# Mutating a nanobody against 7,8-dihydroneopterin aldolase

The target is 7,8-dihydroneopterin aldolase from Piscirickettsiaceae.

Target sequence: MDWIHIEGIRAQCVIGVHDWEKQSPQPIEIDLNLGCDLSAAGQSDDLTQTLDYKAITDDVLAWAQASRFELIETLAETLCQQLLDRYPLAQSVKMKLMKPHAVPYVGNVGLSIERHRGE

Starting nanobody, numbered sequentially rather than by an antibody scheme: QVQLVESGGGLVQAGGSLRLSCAASGSLSDFSAKGWYRQAPGKQRELVAVIGVLDFPYYADSVEGRSTISSDNAKNTVYLQLSSLKPEDTAVYYCNAKELDSDTGLLIDDYWGQGTQVTVSS

Co-folded model of the target and the binder:
């Protein structure tokens, strides 16, 4: 299993259980690892044999900015499922999603999940 | 089924401005995100600007500071104002609208217009 890394995605997202969180976006940070077989692209130098990281980044930004979940668990689950649905070459998605302003006296709070095609 | 029709493209000199319009056959208020993408010849499609939840606008770095996205829900139209245009802005501009399931957040449908050409000459 080969992995493509897309790190440091910064989005503004309406996310949280509190009423003040539901009234305006806040920053979130997303790191992705996308599992797929890269041997064909590496041998052919053919862009169609690999994952389009620009398109993936743009989709994640747009999906996050269109969402208004209460839980980061739900947001992360939804984004991973949408990535697997939109990008057939991706066999696995690992996502780290951080909410840096969630707790004032904590530097960063978040989660990591991993989802596989066929789950 | 919603149809999106873009207009307002054309030839413009560098430093100039254009206003792109996207008319929807249905209510734009039904979409969680609506906005604009562009594709230059030989390049991949890229996000330009989107209006997300609470009508909050988001802009790609390449157009931030020189673009404004807005919507008029009474006219079911999304606008993109581009100013200080550069030859690098030459592309086909596509209107996009996203309908997400309010319970699951999964994409129900992703609607695209046919595109409008913007050409910026020096």

Every structure and binding outcome here is a computed prediction, and nothing has been measured.

Trial 1. The binder is altered by L54F in CDR2, where the leucine packs against target V14 and Q23. Its predicted grip on the target is greatly loosened. The variant has no reliable pose, so its contacts cannot be read. Phenylalanine is hydrophobic like leucine, but its broad, rigid ring may not fit the same space. The starting design remains the running best.

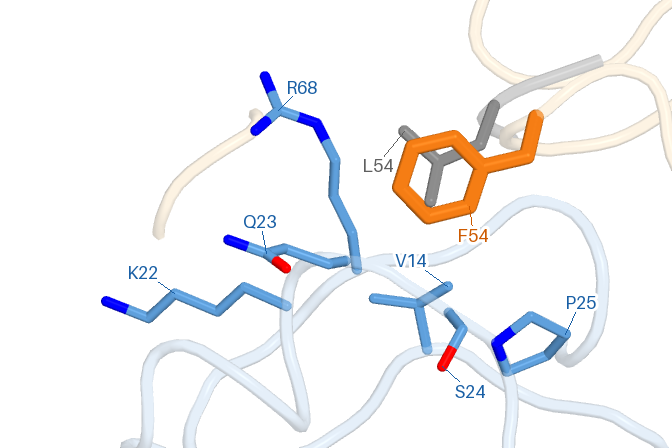
L54F beside target V14, Q23 and their neighbors, with the old side chain gray, the new one orange and target residues blue. Throughout, dashed lines are the polar contacts of just the one model drawn; the text goes by what most predictions agree on, which may be fewer bonds.

Trial 2. The binder is changed by Y58H in CDR2. The tyrosine lies against target Q12 and Q65 and hydrogen-bonds to the backbone of Q12. No net effect on binding is predicted. Histidine gives up Q12, but still packs against Q65 and now hydrogen-bonds to it. A smaller ring with a different polar partner appears to be an even trade, and Y58 stays.

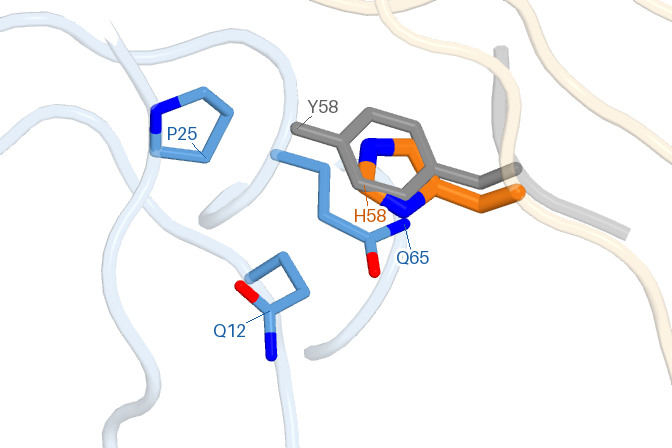
Y58H with target Q12, P25 and Q65.

Trial 3. L54G removes the binder side chain that touches target V14 and Q23. The complex is predicted to form far less readily, and the variant cannot be placed with confidence. Glycine offers no side chain to bury and makes the loop more flexible. Taken with L54F, this suggests that the site needs filling, and by something close to leucine in size and shape.

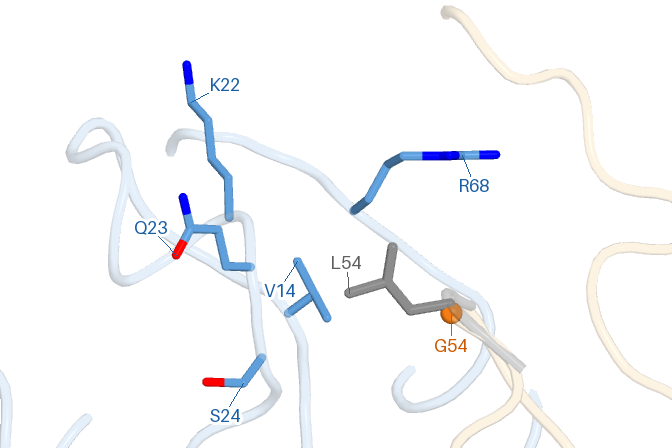
L54G with target V14, K22, Q23, S24 and R68.

Trial 4. F31I replaces a CDR1 phenylalanine that has no lasting contact with the target. The mutation seems to leave predicted affinity intact. Isoleucine makes no steady contact either. Elsewhere, binder G105 loses its backbone hydrogen bond to target Q82 and binder L106 leaves target Q81, which suggests that those CDR3 contacts contribute little. The mutation is not carried forward.

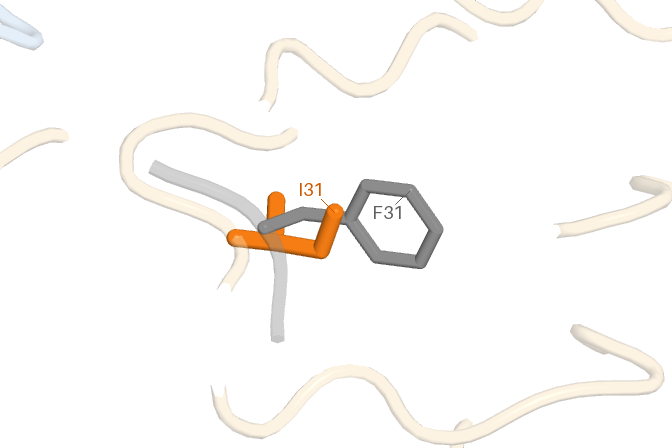
F31I, with no target residue near enough to draw.

Trial 5. F56I changes the CDR2 ring that rests on target P25. The binder bearing it underperforms the running best by a wide margin in the prediction, and no dependable pose emerges. Aromatic faces stack well on proline rings, and a branched aliphatic side chain probably cannot reproduce that flat contact. F56 is retained.

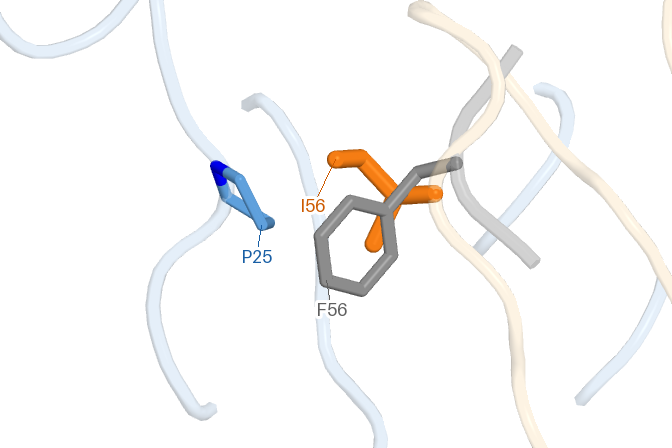
F56I with target P25.

Trial 6. Y58V replaces the binder tyrosine that contacts target Q12 and Q65. Set against the running best, the variant's computed binding is inferior, and its placement is uncertain. Since histidine is tolerated here, the likely problem is that valine is too short to cover Q65 as a ring does, and it has no side-chain hydrogen bond to compensate. Y58 stays.

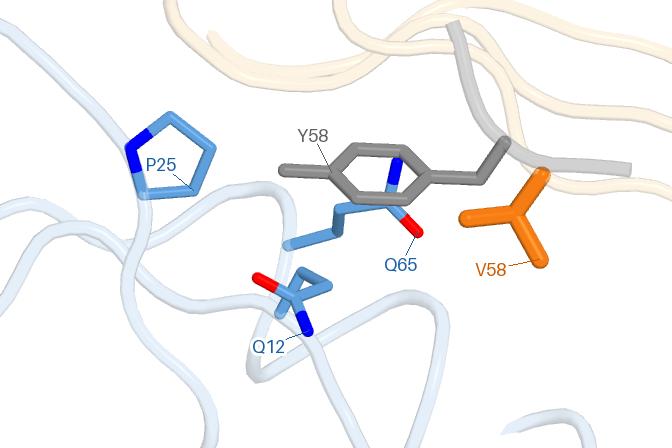
Y58V with target Q12, P25 and Q65.

Trial 7. The binder is altered by L106I in CDR3, where the leucine leans on target Q81. Its modelled grip is kept much as it was. Isoleucine only grazes target T78 and Q82, and the hydrogen bond from binder G105 to Q82 disappears again. This part of the interface seems undemanding about which isomer it gets, and the running best is unchanged.

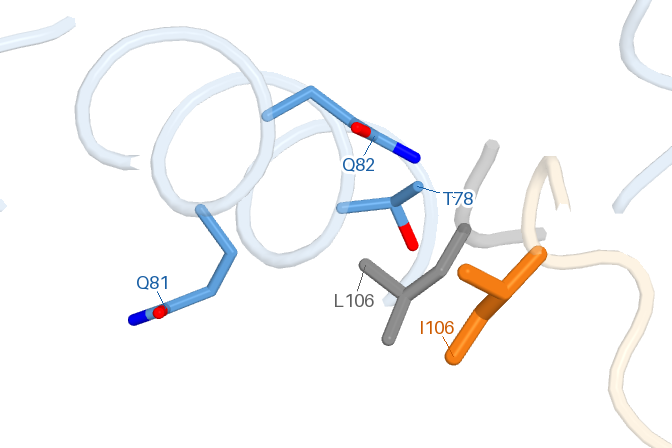
L106I with target T78, Q81 and Q82.

Trial 8. The binder is changed by S102D, at a CDR3 serine with no persistent target contact. The predicted result is no net change in binding. Aspartate finds no partner either, and binder G105 once more lets go of target Q82. A charge that presumably faces solvent has little to gain or lose, and the mutation is set aside.

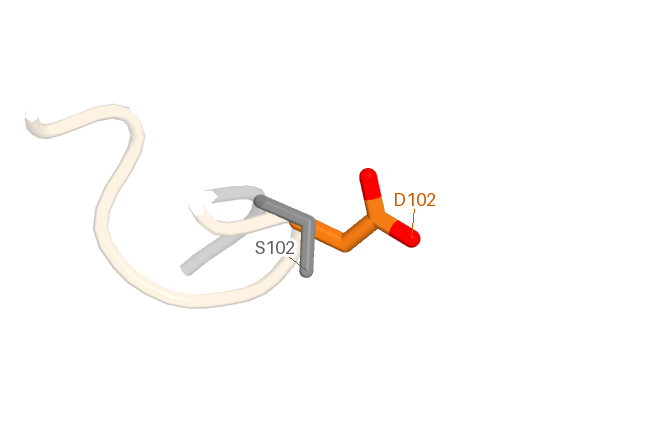
S102D, with no target residue close enough to show.

Trial 9. G105F adds a side chain to the CDR3 glycine whose backbone hydrogen-bonds to target Q82. The complex is expected to form about as readily as before. The hydrogen bond gives way to packing of the new ring against target R68 and F69, and binder F56 picks up target S24. The extra packing may only repay the loss of glycine's conformational freedom, so additional contact need not mean a better design. G105 stays.

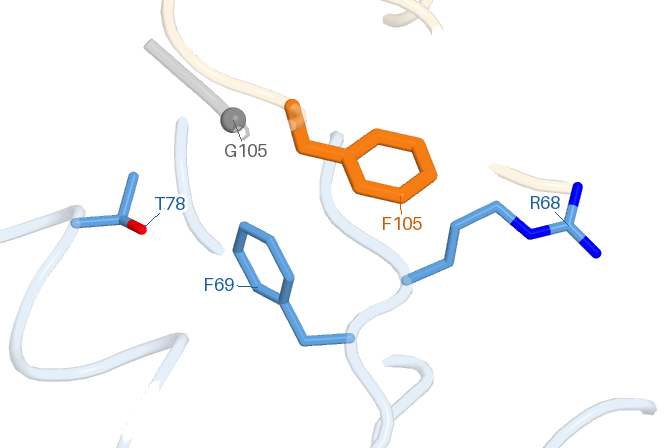
G105F with target R68, F69 and T78.

Trial 10. A33V enlarges a CDR1 alanine that just brushes target A66. It seems to diminish predicted affinity sharply, leaving no trustworthy pose. A light contact does not necessarily mean there is spare room. The binder probably sits so close to the target helix here that two more methyl groups crowd it, and A33 is kept.

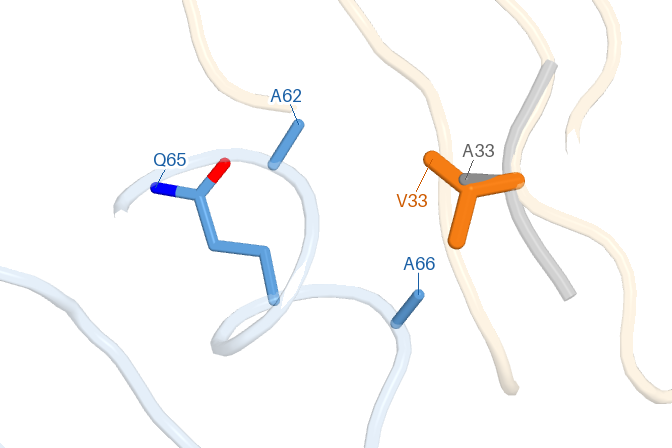
A33V laid onto the earlier design's pose, with target A62, Q65 and A66.

Trial 11. V50M lengthens a CDR2 valine that only skims target Q65. The binder bearing it is predicted to outperform the running best by a wide margin. Methionine packs against both A62 and Q65 on the target helix, while the G105 hydrogen bond to target Q82 is lost. Its long, flexible, nonpolar side chain probably fills a gap that valine cannot reach across. The V50M design becomes the running best.

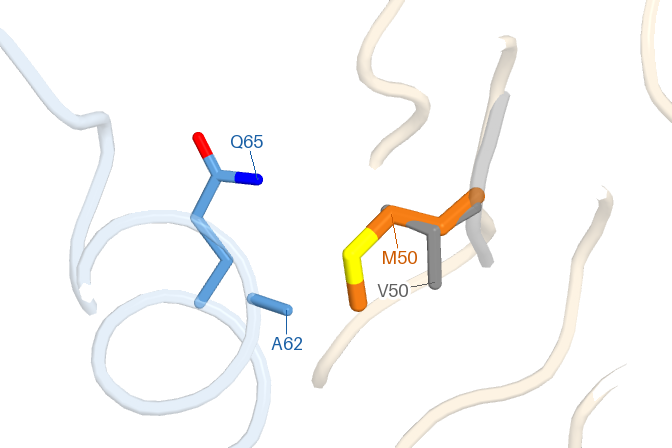
V50M with target A62 and Q65.

Trial 12. Y58W replaces the binder tyrosine, which in the V50M design lies against target L61 and Q65. Compared with the running best, the variant's modelled binding is superior. Tryptophan has the same two partners, so the gain probably comes from covering them more fully with a larger ring. That fits histidine holding level and valine falling short, although both were tested before V50M. Y58W joins V50M in the running best.

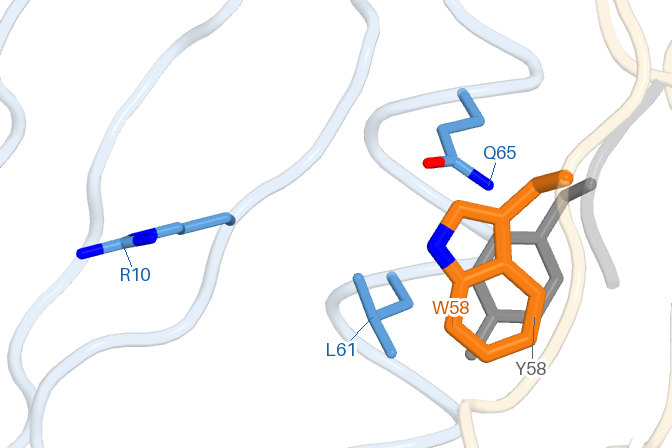
Y58W with target R10, L61 and Q65.

Trial 13. The binder is altered by D110T in CDR3, where the aspartate forms a salt bridge with target R86. Its predicted grip is greatly loosened. Threonine has no steady target contact, and the nanobody adopts a different pose. A neutral hydroxyl seems a poor substitute for a carboxylate opposite arginine, and the salt bridge may help set the binder's orientation. D110 is retained.

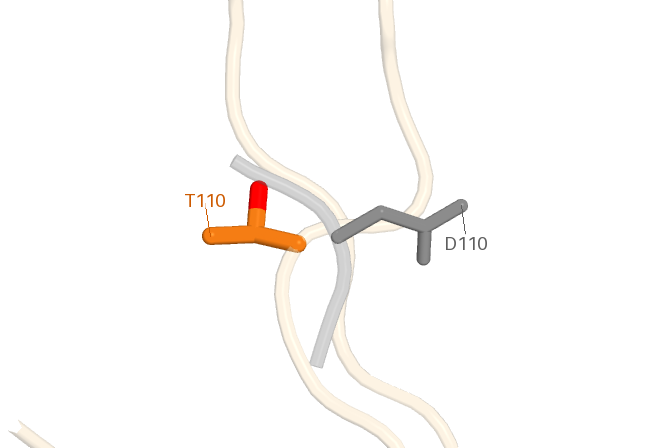
D110T, with the old binder laid onto the variant's pose and no target residue near enough to draw.

Trial 14. The binder is changed by D110A, again at the partner of target R86. What follows is a severe impairment of computed binding. Alanine makes no lasting contact, and the pose again changes. A polar and a nonpolar replacement now give the same result, which points to their shared loss of negative charge as the likely cause. D110 stays.

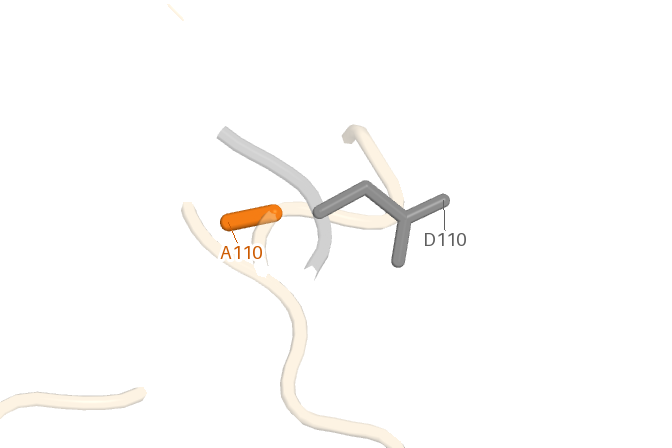
D110A, with the old binder superimposed on the variant's pose and no target residue within drawing range.

Trial 15. F56Y adds a hydroxyl to the binder ring that now touches target Q12 and P25. The complex is predicted to form about as readily as before. Tyrosine keeps both contacts, and binder V53 regains its packing against target S67 and R68. Set beside F56I, this suggests that the aromatic ring is what matters and the hydroxyl adds little. The running best keeps F56.

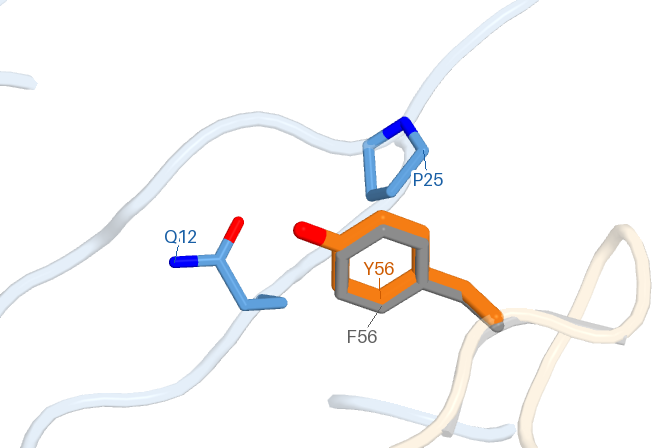
F56Y with target Q12 and P25.

Trial 16. K98L replaces a CDR3 lysine that packs against target A62 and W63, with its positive charge close to target R86. The mutation seems to enhance predicted affinity. Leucine keeps the A62 contact but not W63, and binder V53 settles against target S67 and R68. Those V53 contacts also appear with F56Y without benefit, so the likelier explanation is that leucine relieves charge repulsion while preserving nonpolar packing. K98L is carried into the running best.

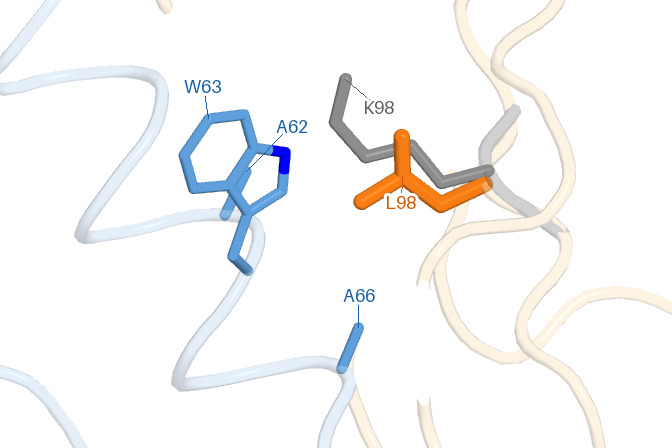
K98L with target A62, W63 and A66.

Trial 17. L98A shortens the binder leucine that sits against target A62. The binder bearing it falls far below the running best in the prediction. Alanine has no steady target contact, and binder A33 loses its packing against target A66. Alanine is as neutral as leucine, so avoiding repulsion appears to be only part of the job, and the side chain must also reach the helix. L98 stays.

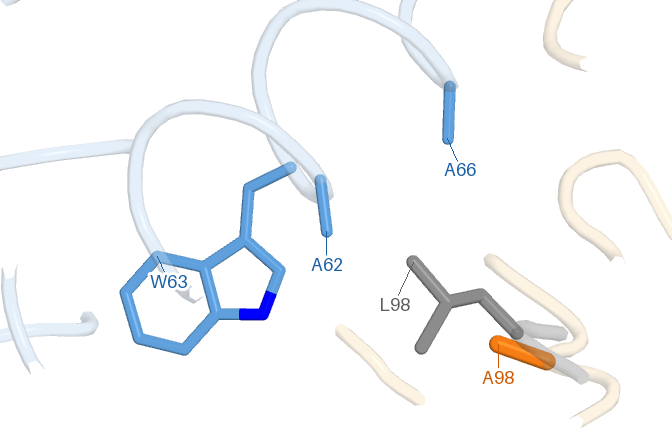
L98A with target A62, W63 and A66.

Trial 18. S102P changes the CDR3 serine that has no regular partner on the target. Set against the running best, the variant's computed binding is essentially indistinguishable. Proline forms no steady contact either. Because both a charge and a backbone restraint are tolerated here, the position probably has little role in recognition. The mutation is not kept.

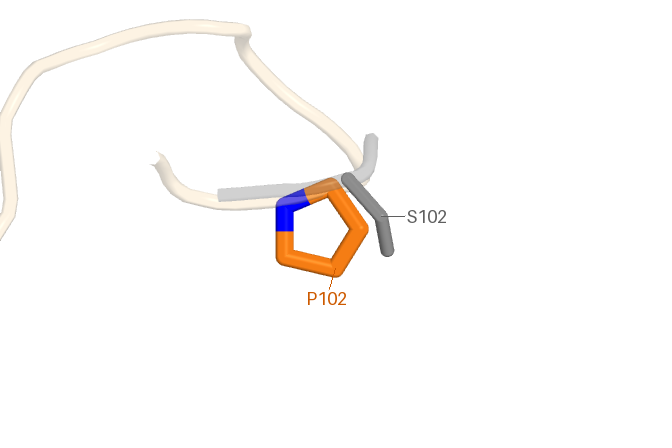
S102P, with no target residue close enough to draw.

The best design overall carries V50M, Y58W and K98L. It is predicted to bind far better than the starting nanobody, and its interface is modelled with confidence.

Final sequence: QVQLVESGGGLVQAGGSLRLSCAASGSLSDFSAKGWYRQAPGKQRELVAMIGVLDFPWYADSVEGRSTISSDNAKNTVYLQLSSLKPEDTAVYYCNALELDSDTGLLIDDYWGQGTQVTVSS

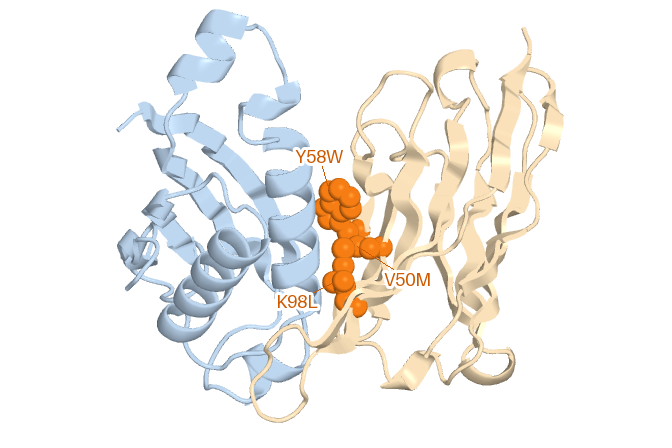
The whole final complex, with the target pale blue, the binder pale orange and the side chains that differ from the start as orange spheres.

The predictions favor a binder that covers the target's helical surface at L61, A62, Q65 and A66 with well-fitted, mostly nonpolar side chains. That means a long, flexible methionine at binder position 50, a large ring at 58, a leucine at 98 and a small alanine at 33. On the neighboring target loops, they favor leucine at binder position 54 against V14 and Q23, and phenylalanine or tyrosine at 56 against P25. Opposite target R86, they favor the negative charge of binder D110.

The final model also holds hydrogen bonds from binder Q44 to target D52, and from the backbones of binder L47, V53 and L107 to target D58, Q65 and Q82, respectively. No trial mutates these binder residues, so their importance is untested. Binder positions 31, 102, 105 and 106 accept the substitutions tried without predicted gain.

The changes to avoid, by these predictions, are enlarging binder A33, swapping L54 for a ring or a glycine, removing the ring at 56 or 58, shrinking L98 or giving it a positive charge near target R86, and neutralizing D110.